Mutations in a nanobody designed against a DUF3791 domain-containing protein

The target was a DUF3791 domain-containing protein from the Terrabacteria group: MVGNKQEVFDKDKLDFAIFCIENVAKKLNQNPRDTYDALTKKSNILMSYIIPSYDVLHTQGKEYITNDIISFMREKCVKV

The starting binder was a 118-residue nanobody (VHH): QVQLVESGGGLVQAGGSLRLSCVVSGSISNIYYMGWYRQAPGKQRELVAAISDFGFTFYVDSVKGRFTISKDNAKKTVYLQMNSLKPEDTADYFCNLRLRGGGWQDVWGQGTQVTVSS

This is the structural model for those sequences.
């Protein structure tokens, strides 16, 4: 997968961030704004875990990625 | 059927400011996010800033603190406020819509030139 050799800023990571937020929101039956707040304002999970893990996570299926992020949110005591 | 028209480019001295506008026409019901890209001569087009419907904003490190992306839904317009401009910001700036769908689709404007003189 590309990403770690891009000369242009990482459009793939932007796409991935929004993908993660929307799918976590759907799984938790929340609107995406609340999930975005949980991952960025009530925690730093988006920028400290999700984006840095792009090279590993983006190769996985939607269900795995979504469940992994929710598990991490619960481990960090972010209300879900 | 969606079209983008950029405006606001021009010649400005280093340290100056410009505000780019991108007007969206047509149906806009499937937008994933909107963004600004730039392309300097001989270089690849690169993402500068992006904004989603739920308030996520992103900036490339080289423009953080200097550029601000915003939108006005009533006017169907996306803005890029560029402050503290540097000669290295010289480029064609393109508005982008990233659309949802079976395959990811991009809509591009024709671009607006920004030239920053020293």
């Amino acid at each position: 997968m590309v990403g770690n050799k891009q000369e242009v800023f990482d459009k793939d990571k932007l796409d991935f961030a929004i993908f993660c937020i929307e799918n976590v929101a759907k799984k938790l039956n929340q609107n995406p704004r609340d999930t975005y707040d949980a991952l960025t304002k009530k925690s730093n999970i988006l920028m400290s875990y999700i984006i840095p893990s792009y090279d590993v996570l983006h190769t996985q299926g939607k269900e795995y990625i979504t469940n992994d992020i929710i598990s991490f949110m619960r481990e960090k005591c972010v209300k879900v | 059927q969606v079209q983008l028209v950029e405006s606001g480019g021009g010649l400005v001295q280093a340290g100056g400011s410009l505000r780019l506008s991108c007007v969206v026409s047509g149906s806009i019901s499937n937008i994933y996010y909107m963004g600004w890209y730039r392309q300097a001569p001989g270089k690849q087009r690169e993402l500068v800033a992006a904004i989603s419907d739920f308030g996520f904003t992103f900036y490339v490190d080289s423009v953080k603190g200097r550029f601000t992306i915003s939108k006005d839904n009533a006017k169907k317009t996306v803005y890029l406020q560029m402050n503290s401009l540097k000669p290295e910001d010289t480029a064609d700036y393109f508005c982008n819509l990233r659309l949802r769908g079976g395959g990811w689709q991009d809509v591009w404007g024709q671009g607006t030139q920004v030239t920053v003189s020293s």

The site was mostly helical, with a hydrophobic patch formed by target L14, I18, I21 and Y36, and by F9 from a loop. Binder Y32 and Y33 in CDR1 and F54, F56 and F58 in CDR2 covered this patch, while CDR3 made salt bridges to target K11, D15 and E22. Numbering is sequential along each chain and follows no antibody scheme. All structures and outcomes were computed, and none was confirmed by experiment. Each mutant was made from, and compared with, the best design so far, called the working design.

In this binder, I28V was predicted to leave binding about the same. Neither isoleucine nor the shorter valine made steady contact with the target from this CDR1 position, which may explain the indifference. Binder F56 lost its contact with target A17 at no evident cost. The starting sequence remained the working design.

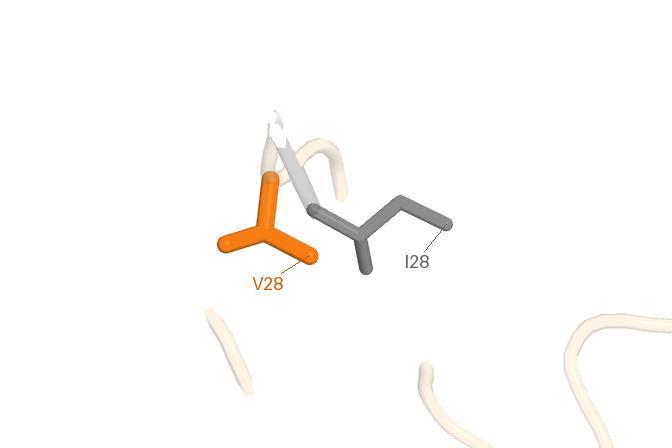
I28V, with the old binder laid onto the new pose and no target residue near enough to draw; close-ups show the old side chain in gray, the new one in orange and target residues in blue. Throughout, dashed lines are the polar contacts of just the one model drawn; some don't hold up in repeat predictions, and the text doesn't count them.

Mutant F58R had lower predicted affinity than the working design. The CDR2 phenylalanine had rested against target F9, and with arginine there the complex could not be modelled reliably. A flexible, charged side chain was probably a poor partner for that aromatic ring, and F58 was kept.

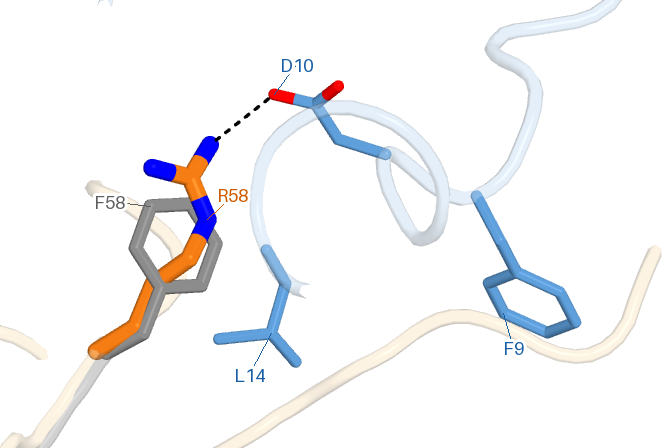
F58R beside target F9, D10 and L14.

R100Y probably impaired binding, according to the prediction. Binder R100 in CDR3 had formed a salt bridge with target E22, which a neutral tyrosine could not reproduce. Losing the charge pair was a plausible cause, although the mutant's placement was too uncertain to show what the tyrosine did. R100 stayed.

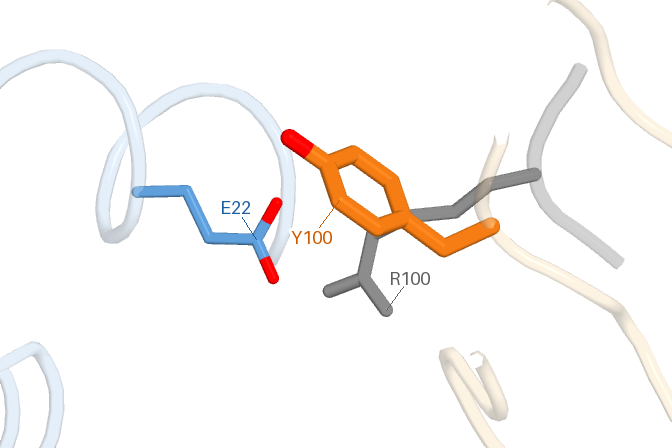
R100Y and target E22, with the mutant laid onto the earlier design's pose.

The R98H mutant was modelled as a weaker binder than the working design. Binder R98, also in CDR3, had made a salt bridge with target D15 while lying against the like-charged target K11. Histidine is shorter and mostly uncharged, so it presumably could not maintain the bridge. No dependable pose emerged, and the mutation was dropped.

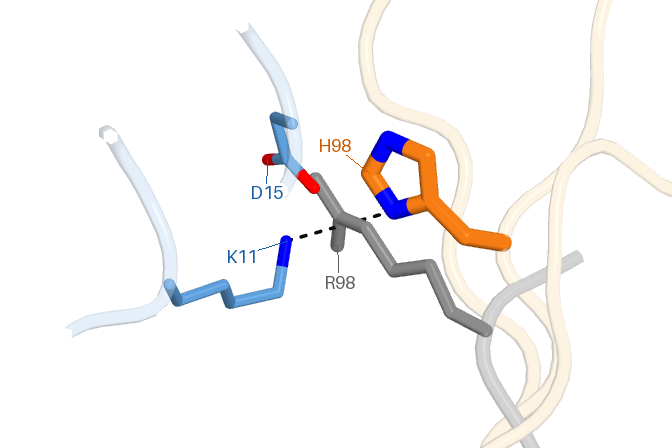
R98H with target K11 and D15.

In this binder, F56L did not appreciably alter computed binding. The CDR2 phenylalanine had contacted target L14, A17, I18, Y36 and L46, whereas leucine lay against P32, R33 and Y36. Binder F58 picked up target L14 and I18, perhaps compensating for the missing ring, while binder F54 lost target I21 and Y36. The working design was unchanged.

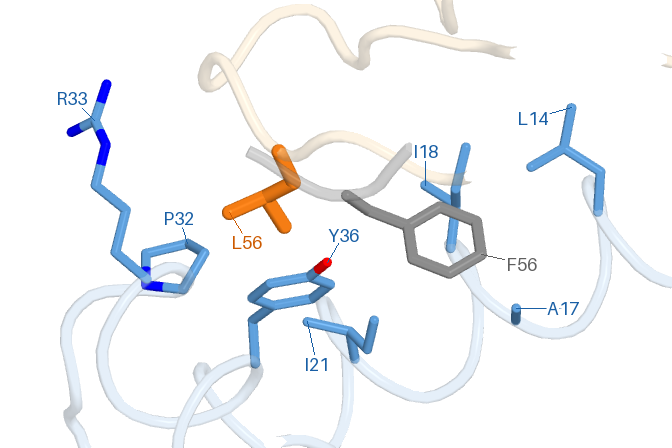
F56L among target L14, A17, I18, I21, P32, R33 and Y36.

Mutant Y32F/T57P had far higher predicted affinity and became the working design. Without its hydroxyl, binder residue 32 gave up hydrogen bonds to the backbone of target D15 and F19 and sat against I18, F19 and E22. In CDR2, T57 had only grazed target Y36, whereas proline pressed against it and accepted a hydrogen bond through its backbone. Binder S52 also gained contact with target I18, and binder F58 with L14, although binder F54 lost I18, I21 and Y36. Proline may have stiffened the loop in a useful shape, but this mutant alone could not apportion the gain between the mutations.

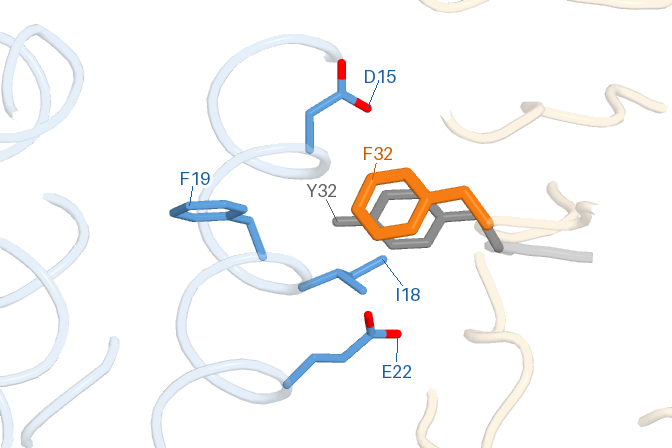
Y32F with target D15, I18, F19 and E22.

S52T was expected to impair binding severely. Serine and threonine both contacted target I18 from this CDR2 position, but elsewhere binder F54 lost target E22, binder F56 lost I18 and binder F58 lost A17. The extra methyl group may have crowded a tight spot and displaced the neighbouring rings. Serine was retained.

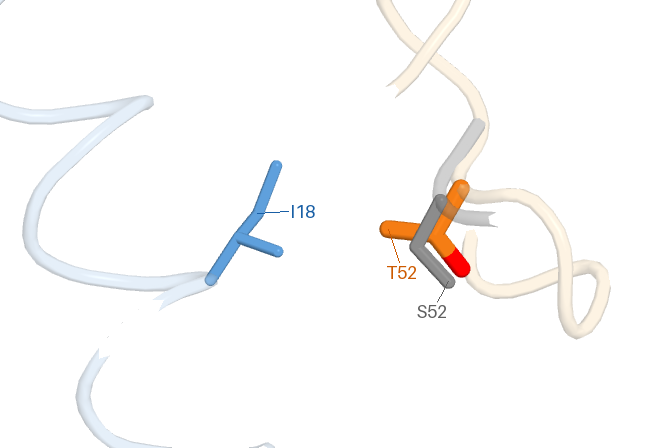
S52T next to target I18.

The S52V/R98M mutant was predicted to be a far weaker binder than the working design and was discarded. It could not be placed on the target with any certainty. Valine, like threonine, added a branch where binder S52 had met target I18, and methionine removed the charge that had paired binder R98 with target D15. Either change, or both, could have been responsible.

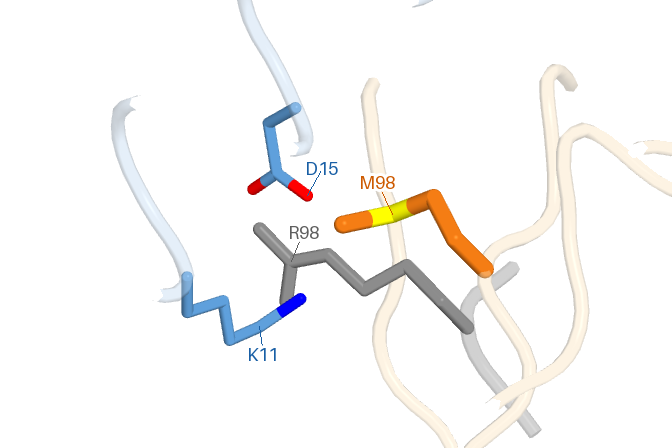
R98M with target K11 and D15.

In this binder, F56L/F58Y sharply reduced predicted binding. Binder F56 had been touching target I18, I21, P32 and Y36, and binder F58 had by now settled among F9, L14, A17, I18, I21 and Y36. The mutant gave no trustworthy pose. Burying a hydroxyl in such nonpolar surroundings may have been costly, but F56L had been neutral only in an earlier background, so the loss could not be assigned to F58Y alone. Neither mutation was kept.

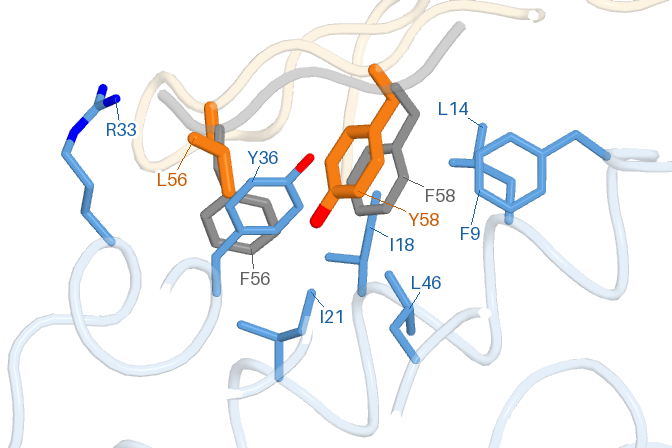
F56L/F58Y among target F9, L14, I18, I21, R33, Y36 and L46.

For mutant P57V, computed affinity was far lower than for the working design. Valine held neither the backbone hydrogen bond nor the packing that proline had made with target Y36. Binder F56 also lost target P32, and binder F58 lost A17 and I18. Since neither valine nor the original threonine engaged Y36 firmly, the constrained backbone of proline seemed to matter more than hydrophobicity. P57 stayed.

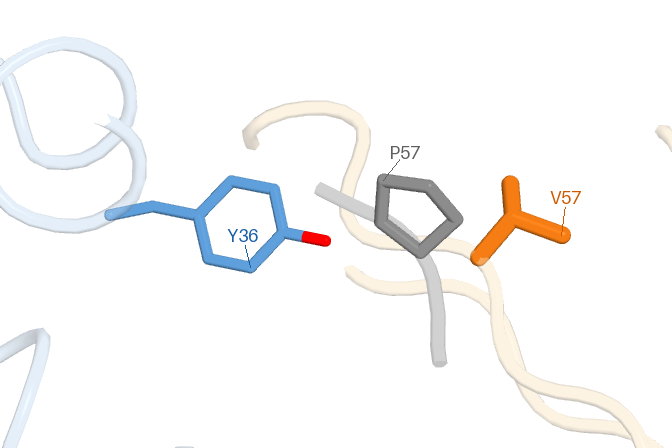
P57V beside target Y36.

Y33A probably impaired binding a great deal, as modelled. The CDR1 tyrosine had lain against target L14, D15 and I18 and hydrogen-bonded to D15, suiting a spot where nonpolar and acidic surfaces met. Alanine offered neither ring nor hydroxyl, a likely reason for the loss, and the binder's position became uncertain. Y33 was retained.

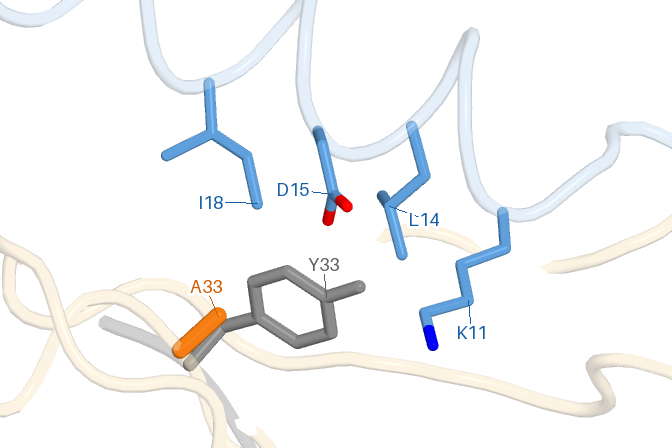
Y33A with target K11, L14, D15 and I18.

The F56A mutant was predicted to be a stronger binder than the working design and replaced it. Phenylalanine had contacted target I18, I21, P32 and Y36, while alanine reached only Y36. Binder F54 regained target I21, and binder F58 lost A17. These contacts did not readily explain the gain, though removing a bulky ring between F54 and F58 may have eased crowding. The working design now carried Y32F/F56A/T57P.

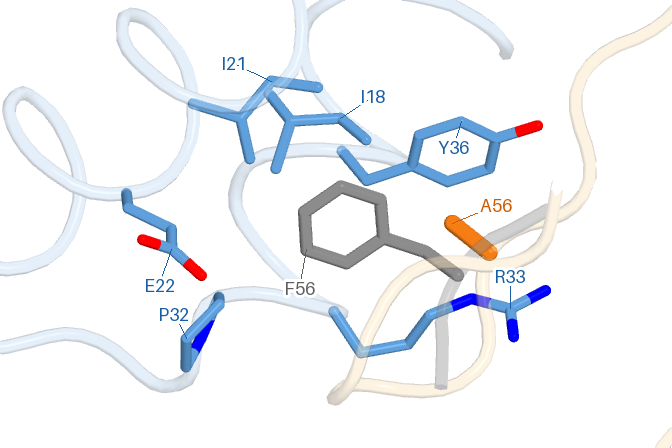
F56A among target I18, I21, E22, P32, R33 and Y36.

In this binder, F58P/Y59P greatly reduced modelled binding. Binder F58 had been nested among target F9, L14, I18, I21 and Y36, whereas binder Y59 had only brushed F9. Together the prolines removed a well-packed ring and probably distorted the backbone following P57. The mutant had no reliable pose to help separate these effects and was set aside.

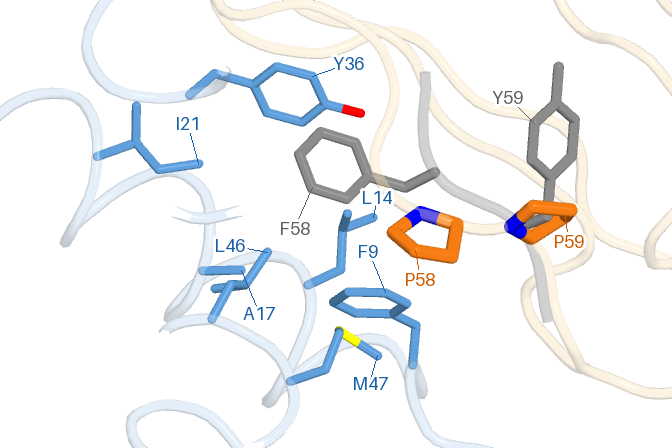
F58P/Y59P laid onto the earlier design's pose, with target F9, L14, A17, I21, Y36, L46 and M47.

Mutant F54M showed lower predicted affinity than the working design. The CDR2 phenylalanine had contacted target I21, E22, P32 and R33, while methionine met E22, K26 and P32 in a shifted pose. Binder S52 left target I18 and hydrogen-bonded to E22 instead. A rigid ring may have located the loop better than a flexible chain did, and F54 was kept.

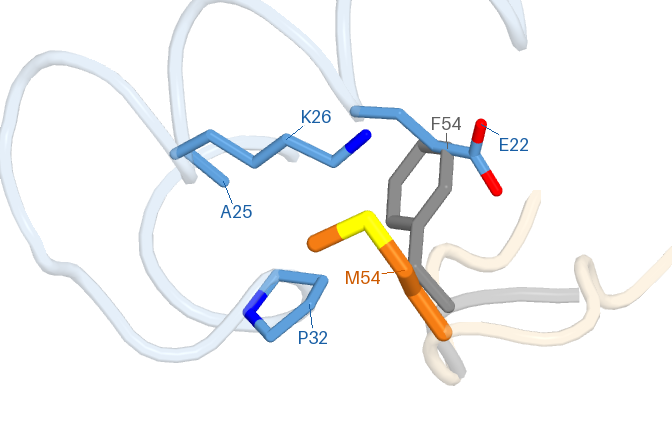
F54M with target E22, A25, K26 and P32, the old binder laid onto the new pose.

F32Y was expected to improve binding and was carried forward. Restoring the original CDR1 tyrosine gave up packing against target F19 and E22, kept it against D15 and I18, and recovered the hydrogen bonds to the backbone of D15 and F19. Binder S62 in the framework also gained a backbone hydrogen bond to target E7. The hydroxyl thus appeared useful, suggesting that the earlier gain from Y32F/T57P had come from the proline.

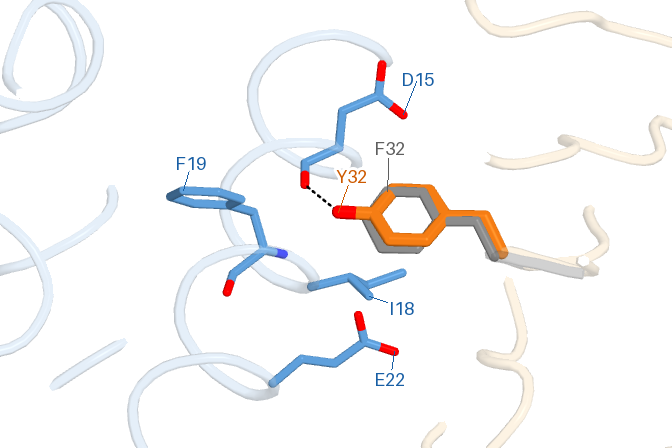
F32Y with target D15, I18, F19 and E22.

The R98N mutant was computed to be a weaker binder than the working design and was not adopted. Asparagine removed the like charge beside target K11, which it scarcely reached, but also lost the salt bridge to D15. Binder Y32 no longer packed against target D15 either. As with histidine, the bridge seemed to be worth more than any relief from repulsion.

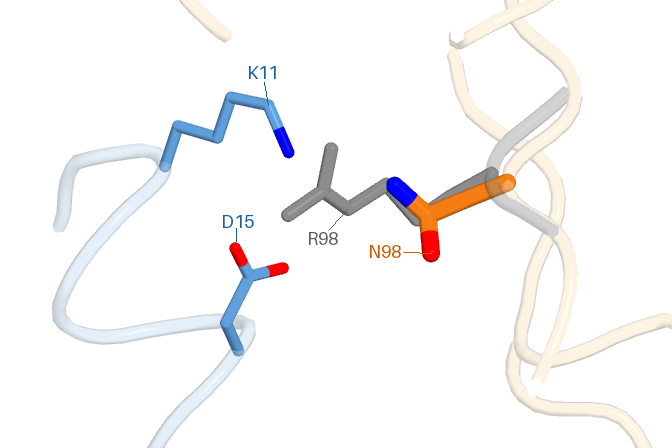
R98N with target K11 and D15.

The best design overall differed from the start only by F56A/T57P, had a confidently modelled interface and was predicted to bind far better: QVQLVESGGGLVQAGGSLRLSCVVSGSISNIYYMGWYRQAPGKQRELVAAISDFGAPFYVDSVKGRFTISKDNAKKTVYLQMNSLKPEDTADYFCNLRLRGGGWQDVWGQGTQVTVSS

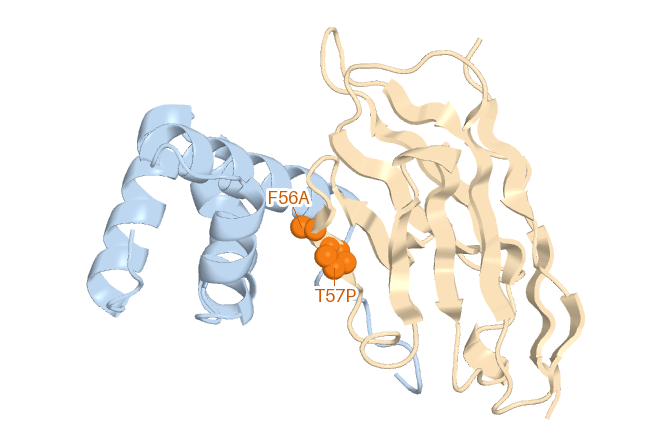
The whole final complex, with the target in pale blue, the binder in pale orange and the side chains changed by F56A/T57P as orange spheres.

Against this target, the predictions favored a CDR2 closely fitted to the hydrophobic patch. That meant phenylalanine at binder position 58 among target F9, L14, I18, I21, Y36 and L46, another at position 54 against target I21, E22 and P32, and proline at position 57 against target Y36. Small side chains did best between them, with serine at 52 and, once the proline was present, alanine at 56. In CDR1, tyrosines at 32 and 33 were favored, combining packing against target I18 with hydrogen bonds around D15. CDR3 supplied complementary charges, with binder R98 paired to target D15 and binder R100 to E22; binder D106 paired with target K11 but was never varied.

The predictions argued against removing either arginine's charge, truncating Y33, adding a branch at 52, or replacing the ring at 54 or the proline at 57. Every mutant that replaced F58 also fared worse, although only arginine was tried there alone.